Student: The target is a ricin-type beta-trefoil lectin protein from Actinoplanes.

Target sequence: MIVQRHWWNGSSTARFRRDVYIRSDGFQWDVLVQIGGTAGRYRVQECPGRGSALIVADAWRGSNEDWQELEPQAAAG

Starting minibinder: NKLTEAEFEAEKERIKELYRKIGDEWVKLVEESEDAEEAAEKIDEELAELNKALGELFFDYYRSLLRRLGMSPEEAREYA

A model of the two together, with the target as the first chain:
Amino acid sequence: MIVQRHWWNGSSTARFRRDVYIRSDGFQWDVLVQIGGTAGRYRVQECPGRGSALIVADAWRGSNEDWQELEPQAAAG
Amino acid sequence: NKLTEAEFEAEKERIKELYRKIGDEWVKLVEESEDAEEAAEKIDEELAELNKALGELFFDYYRSLLRRLGMSPEEAREYA
């Protein structure tokens, strides 16, 4: 899976840092949500396509935080 | 029974709100939990149900598009 889109909530404190990724290999799409940075807990949600992944990623980001988009990088696999 | 764009958008927003609510619960569980594995499994089950509902919504919408526009399966899949 290759990271297509990546957002984070801007937290400098790892405990409260949240990241949301949209990933794809050209055939499958998923959304990875994470708390506590790369060493933290995460959940992967398979999506039937790009449209569904965009909706899921938007839902996970919520409206009450200053989410910022970062340049996509290789999947944090 | 054709799914209109307005109906699709309304149900999409309803499902997004449910995701946000459950997502907030999961975040609180992760922040507070030393022994909350069973509760986490319940949240995962609820999210899986929402994933299924969202997939069915997209499938129904693209099935309607195929009927109206004669779209190929490849084009319809792109909107899923």

Tutor: All structures and binding effects here are computed, not measured.

Student: Would L47R in the binder likely compromise its hold on the target?

Tutor: Yes, the predicted hold weakens. L47, in the binder's second helix, rests against target R43 and W60. Arginine would put a positive charge beside R43 and remove a hydrophobic partner for W60. That is only an inference, since this variant cannot be placed reliably.

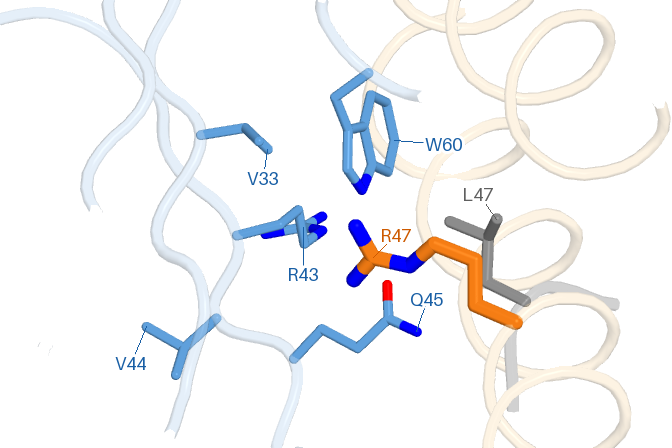
L47R near target R43 and W60, with the old side chain gray, the new one orange and target residues blue. Throughout, dashed lines are the polar contacts of just the one model drawn; the text goes by what most predictions agree on, which may be fewer bonds.

Student: Does W26L tend to improve or spoil binding?

Tutor: It is predicted to do neither. In the binder's first helix, W26 covers target V33, I35, Y42, R43 and W60, whereas leucine only grazes R43. Binder Y19 and V27 gain packing against target W60, which may compensate. The parent sequence stays unchanged.

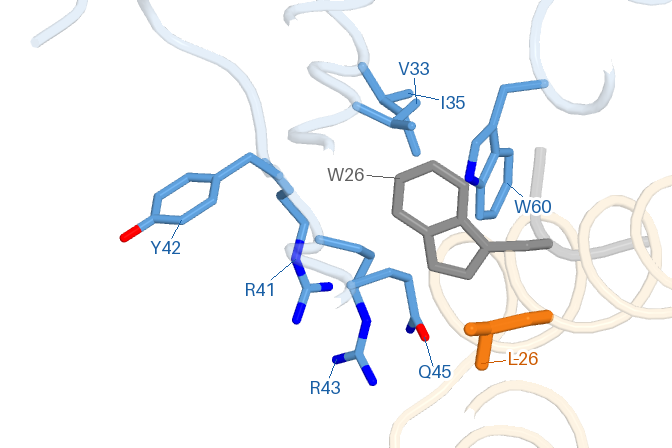
W26L with target V33, I35, Y42, R43 and W60.

Student: Is L47I likely to make the binder stickier?

Tutor: No, predicted binding is about the same. Isoleucine keeps the contact with target W60 and exchanges R43 for Q45. A similar hydrophobic side chain seems tolerable in this setting, but it is not adopted.

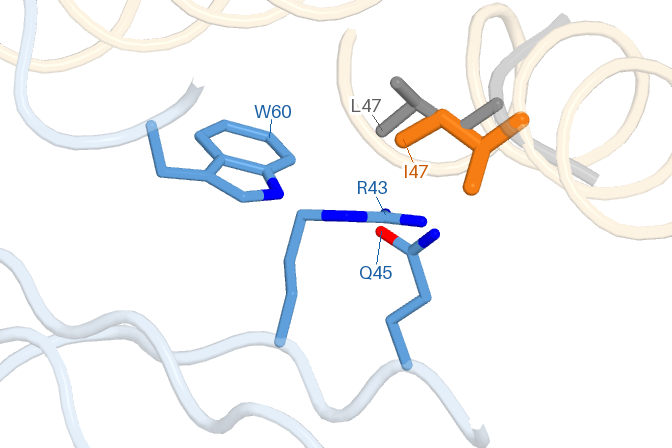
L47I with target R43, Q45 and W60.

Student: What verdict would you give R20W?

Tutor: Unfavourable; predicted binding goes down. R20, in the binder's first helix, forms a salt bridge with target D58 and touches G62. Tryptophan cannot supply that charge pairing, a plausible cause, though the variant's position on the target is uncertain.

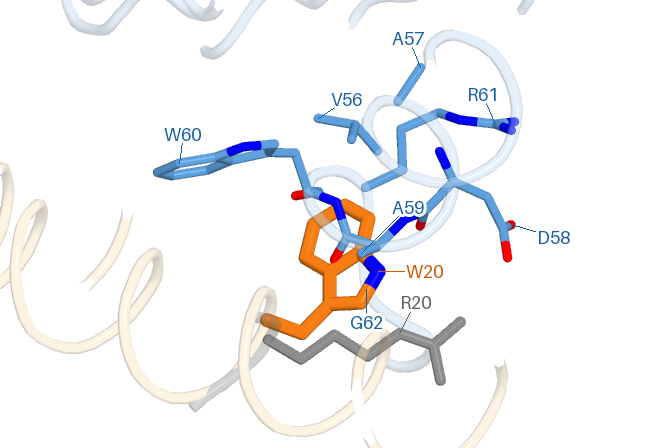
R20W laid onto the parent sequence's pose, near target D58 and G62.

Student: Would G23A likely compromise the hold?

Tutor: Unlikely; the predicted hold tightens greatly. G23, in the binder's first helix, hardly reaches target W60, while alanine's methyl group sits against it. Binder Y19 and V27 also settle onto W60, and Y19 hydrogen-bonds to it while giving up packing on target Q45. Alanine probably fills a small gap and steadies the helix. This variant becomes the parent sequence.

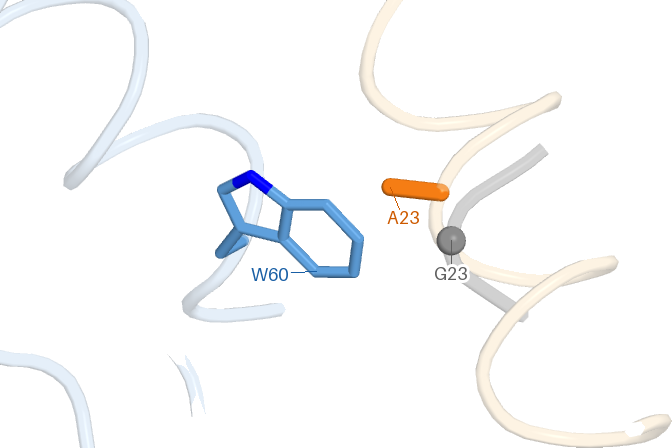
G23A with target W60.

Student: With A23 in place, does L47I tend to improve or spoil binding?

Tutor: It tends to spoil it in the predictions. Leucine touches target R43 and W60, but isoleucine meets only Q45, and binder Y19 and V27 lose their W60 contacts too. Branching close to the backbone may fit poorly in the snugger arrangement around A23.

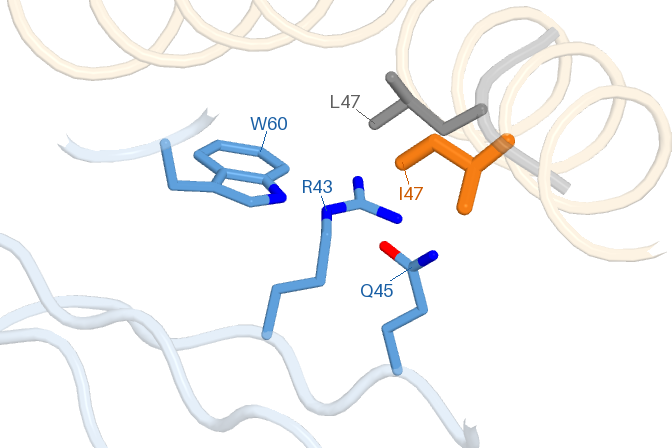
L47I in the A23 background, with target R43, Q45 and W60.

Student: Are D44R and L54I together likely to make the binder stickier?

Tutor: No, it is predicted to be far less sticky, with no dependable bound arrangement. In the binder's second helix, D44 pairs with target R43, and L54 lies against target S52 and I55. Charge repulsion or altered packing could be responsible, but this variant cannot separate the two replacements.

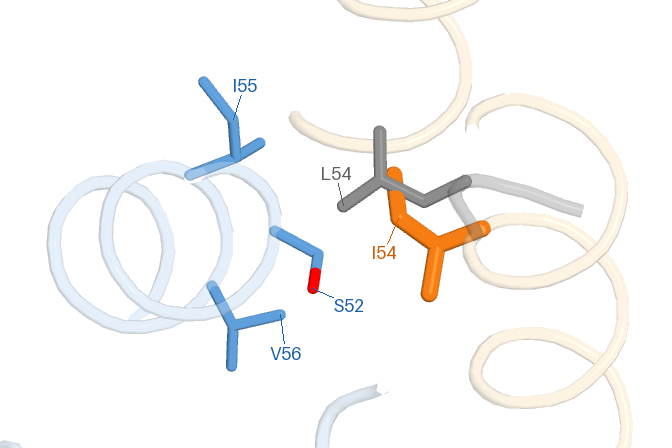
L54I with target S52, I55 and V56.

Student: What is your verdict on K2Y with G55T?

Tutor: Favourable; predicted binding goes up. Binder position 2, in a loop, has no lasting target contact either way. In the second helix, threonine rests on target P48, which glycine scarcely reaches, although binder F58 loses contact with target I55. The added packing is a plausible explanation, but neither replacement is tested alone. Both enter the parent sequence.

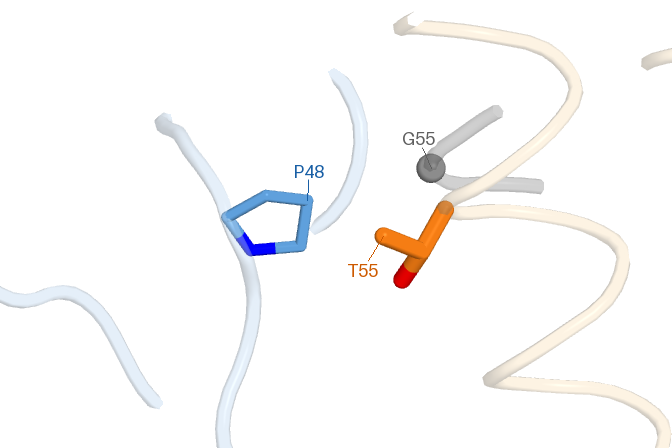
G55T with target P48.

Student: Would D44S likely compromise the hold?

Tutor: Unlikely; the modelled hold stays about the same. Serine gives up the salt bridge and only brushes target R43, while binder Y19 loses hydrogen bonds to target R43 and Q45. The bridge appears dispensable, perhaps because water competes for those charges. The parent sequence keeps D44.

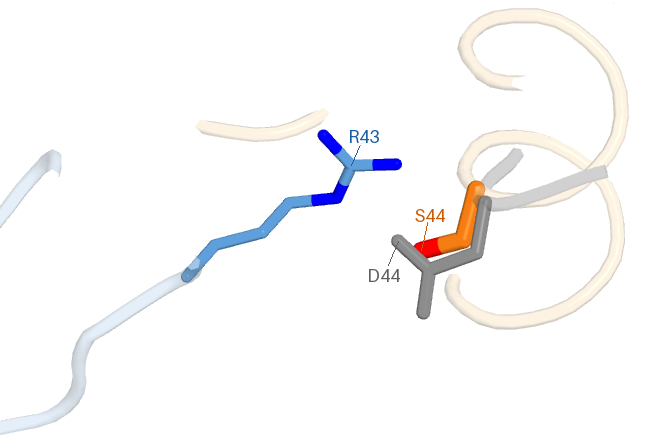
D44S with target R43.

Student: Could you tell me whether A80W tends to improve or spoil binding?

Tutor: It seems to do neither in the predictions. The binder's terminal alanine skims target G49, R50 and G51. Tryptophan leans on target P48, with backbone hydrogen bonds to G51 and S52. Ordering a flexible chain end may cost what those contacts provide, and A80 stays.

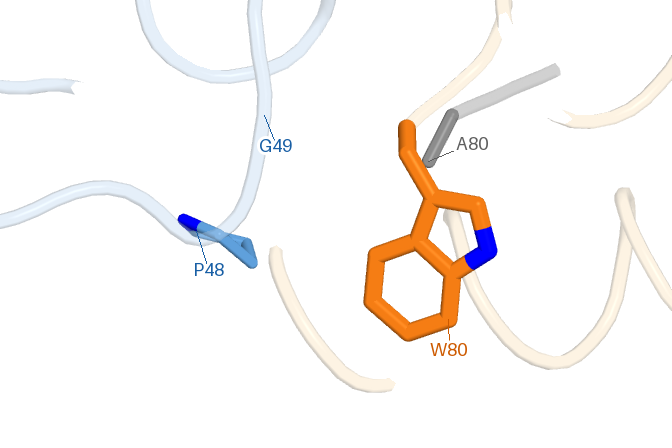
A80W with target P48 and G49.

Student: Is E31V likely to make the binder stickier?

Tutor: No, it is expected to be essentially unchanged. Both residues touch target F16 and hydrogen-bond to R15 through the binder's backbone, which needs no particular side chain. Valine adds contact with target I35 without evident benefit, so E31 remains.

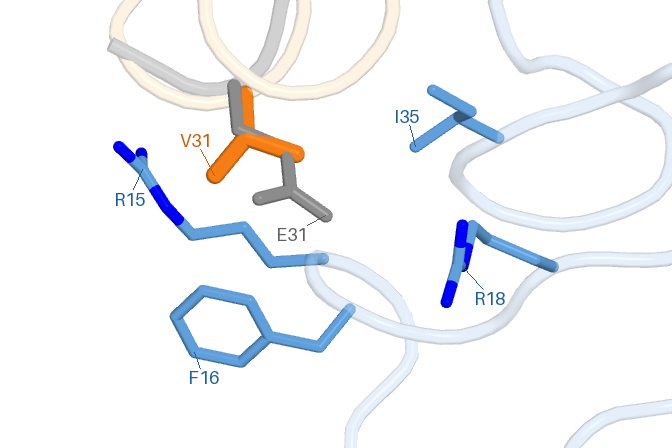
E31V with target R15, F16, R18 and I35.

Student: What verdict would you give Y62R?

Tutor: Favourable; computed binding goes up. Y62, in the binder's second helix, makes no consistent target contact. Arginine hydrogen-bonds to the backbone of target P48, and binder F59 now packs against that proline. A long, flexible hydrogen-bond donor seems well suited to reaching this loop's carbonyl. R62 joins the parent sequence.

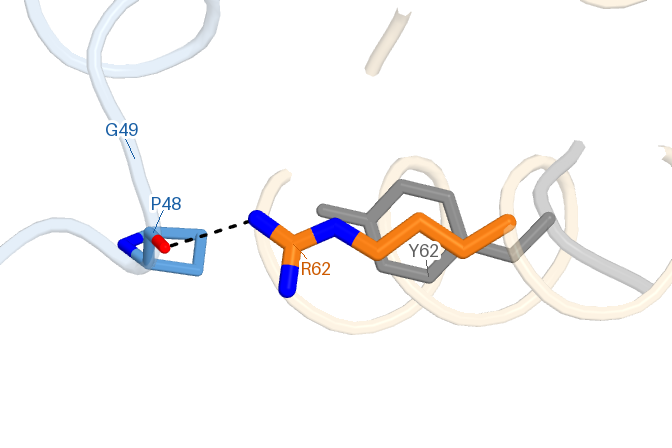
Y62R with target P48 and G49.

Student: Would L47I likely compromise the hold of this parent sequence?

Tutor: Yes, the predicted hold loosens. Isoleucine keeps target W60 but loses R43. Binder Y19 also loses its hydrogen bond to R43, and binder N51 switches its hydrogen bond from the target's E46 backbone to Q45. Isoleucine misses R43 even in the starting design, where it is tolerated, so leucine's shape seems to matter more once A23 is present.

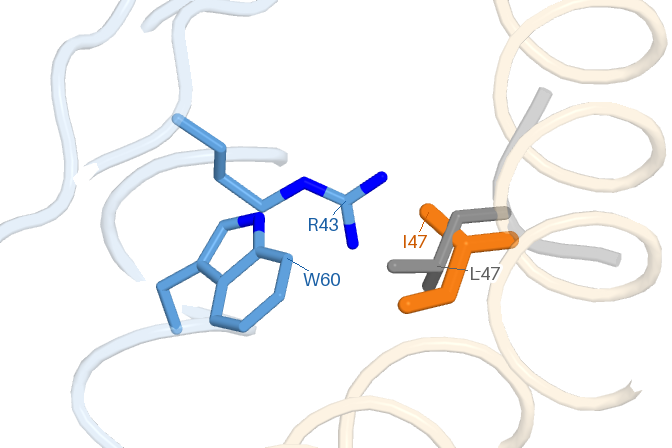
L47I in the R62 background, with target R43 and W60.

Student: Does L3I tend to improve or spoil binding?

Tutor: Neither, according to the prediction. This binder loop position makes no stable target contact with either side chain, so the replacement has little to alter. L3 is retained.

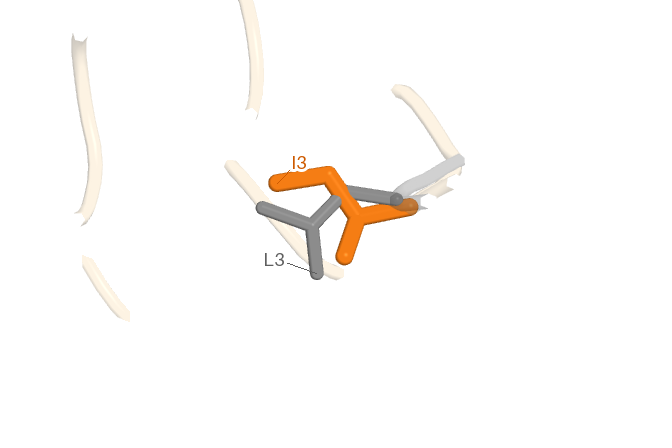
L3I, with no target residue close enough to be drawn.

Student: Is F58H likely to make the binder stickier?

Tutor: No, it is expected to be far less sticky. F58, in the binder's second helix, lies over target G51 and S52, while histidine merely grazes I55. Binder K16 also loses packing on target D58 and A59, and binder Y19 its hydrogen bond to target R43. Glycine leaves a shallow surface that a broad nonpolar ring probably covers better than a smaller, polar one.

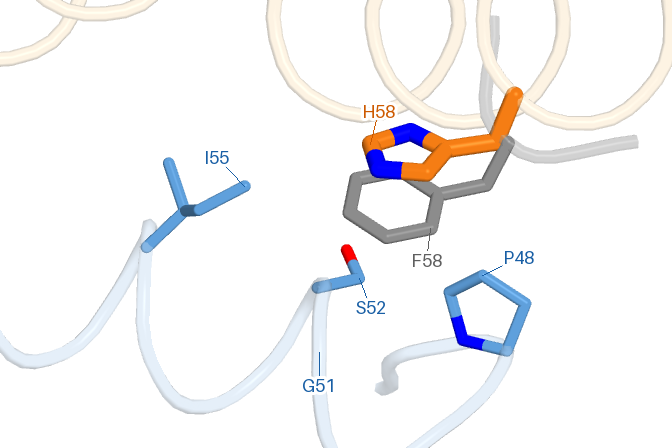
F58H with target P48, G51, S52 and I55.

Student: And your verdict on L54F?

Tutor: Unfavourable; predicted binding falls sharply. Binder L54 touches target I55, and phenylalanine spreads across S52, I55 and V56. Binder Y19 and W26 gain some packing too, but Y19 loses its hydrogen bonds to target R43 and W60. The larger ring may shift the binder out of its best fit despite the extra contacts.

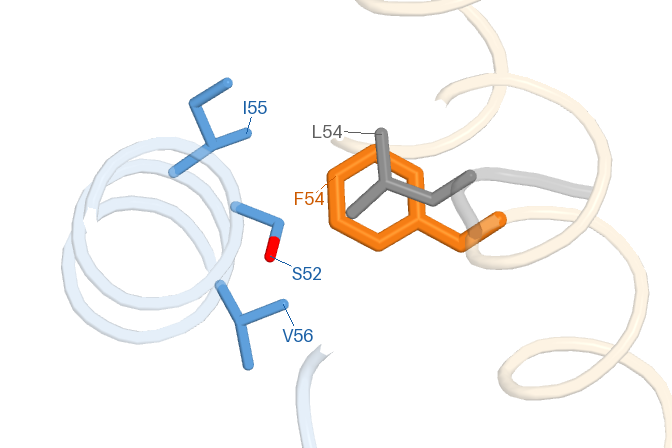
L54F with target S52, I55 and V56.

Student: Which design comes out best overall?

Tutor: The one carrying K2Y, G23A, G55T and Y62R. It is predicted to bind far better than the start, with a confidently modelled interface.

Its sequence is: NYLTEAEFEAEKERIKELYRKIADEWVKLVEESEDAEEAAEKIDEELAELNKALTELFFDYRRSLLRRLGMSPEEAREYA

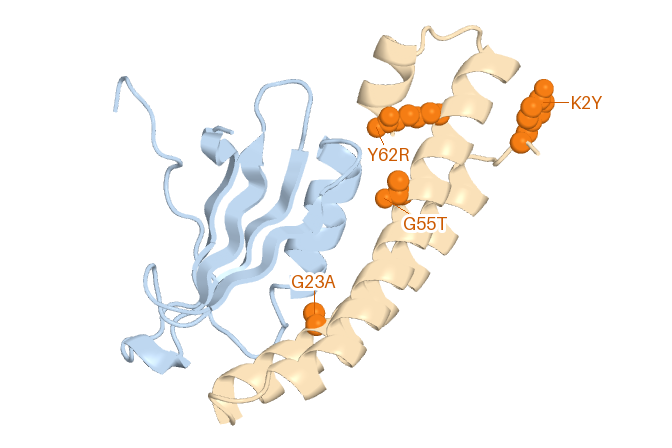
The whole final complex, with the target pale blue, the binder pale orange and side chains that differ from the start as orange spheres.

Student: What does this target want from a binder?

Tutor: The predictions favour close hydrophobic packing around target W60, supplied by alanine at binder position 23, leucine at 47, V27 and Y19. That tyrosine also hydrogen-bonds to target R43, Q45 and W60. Along the target helix, they favour positive side chains at binder positions 16 and 20 facing D58, leucine at 54 against I55, and phenylalanine at 58 over G51 and S52. Target P48 is best served by arginine at binder position 62, with T55 and F59 packing alongside. The roles of binder K16, Y19, V27 and F59 rest on contacts alone, and the benefit of T55 is not isolated.

The predictions disfavour arginine at binder position 47, or isoleucine there once A23 is present, as well as tryptophan at 20, phenylalanine at 54, histidine at 58, and D44R combined with L54I. Positions 3, 26, 31, 44 and 80 tolerate the single replacements tried, without gain. Overall, they favour filling small gaps and reaching the target's backbone while preserving the fit around W60.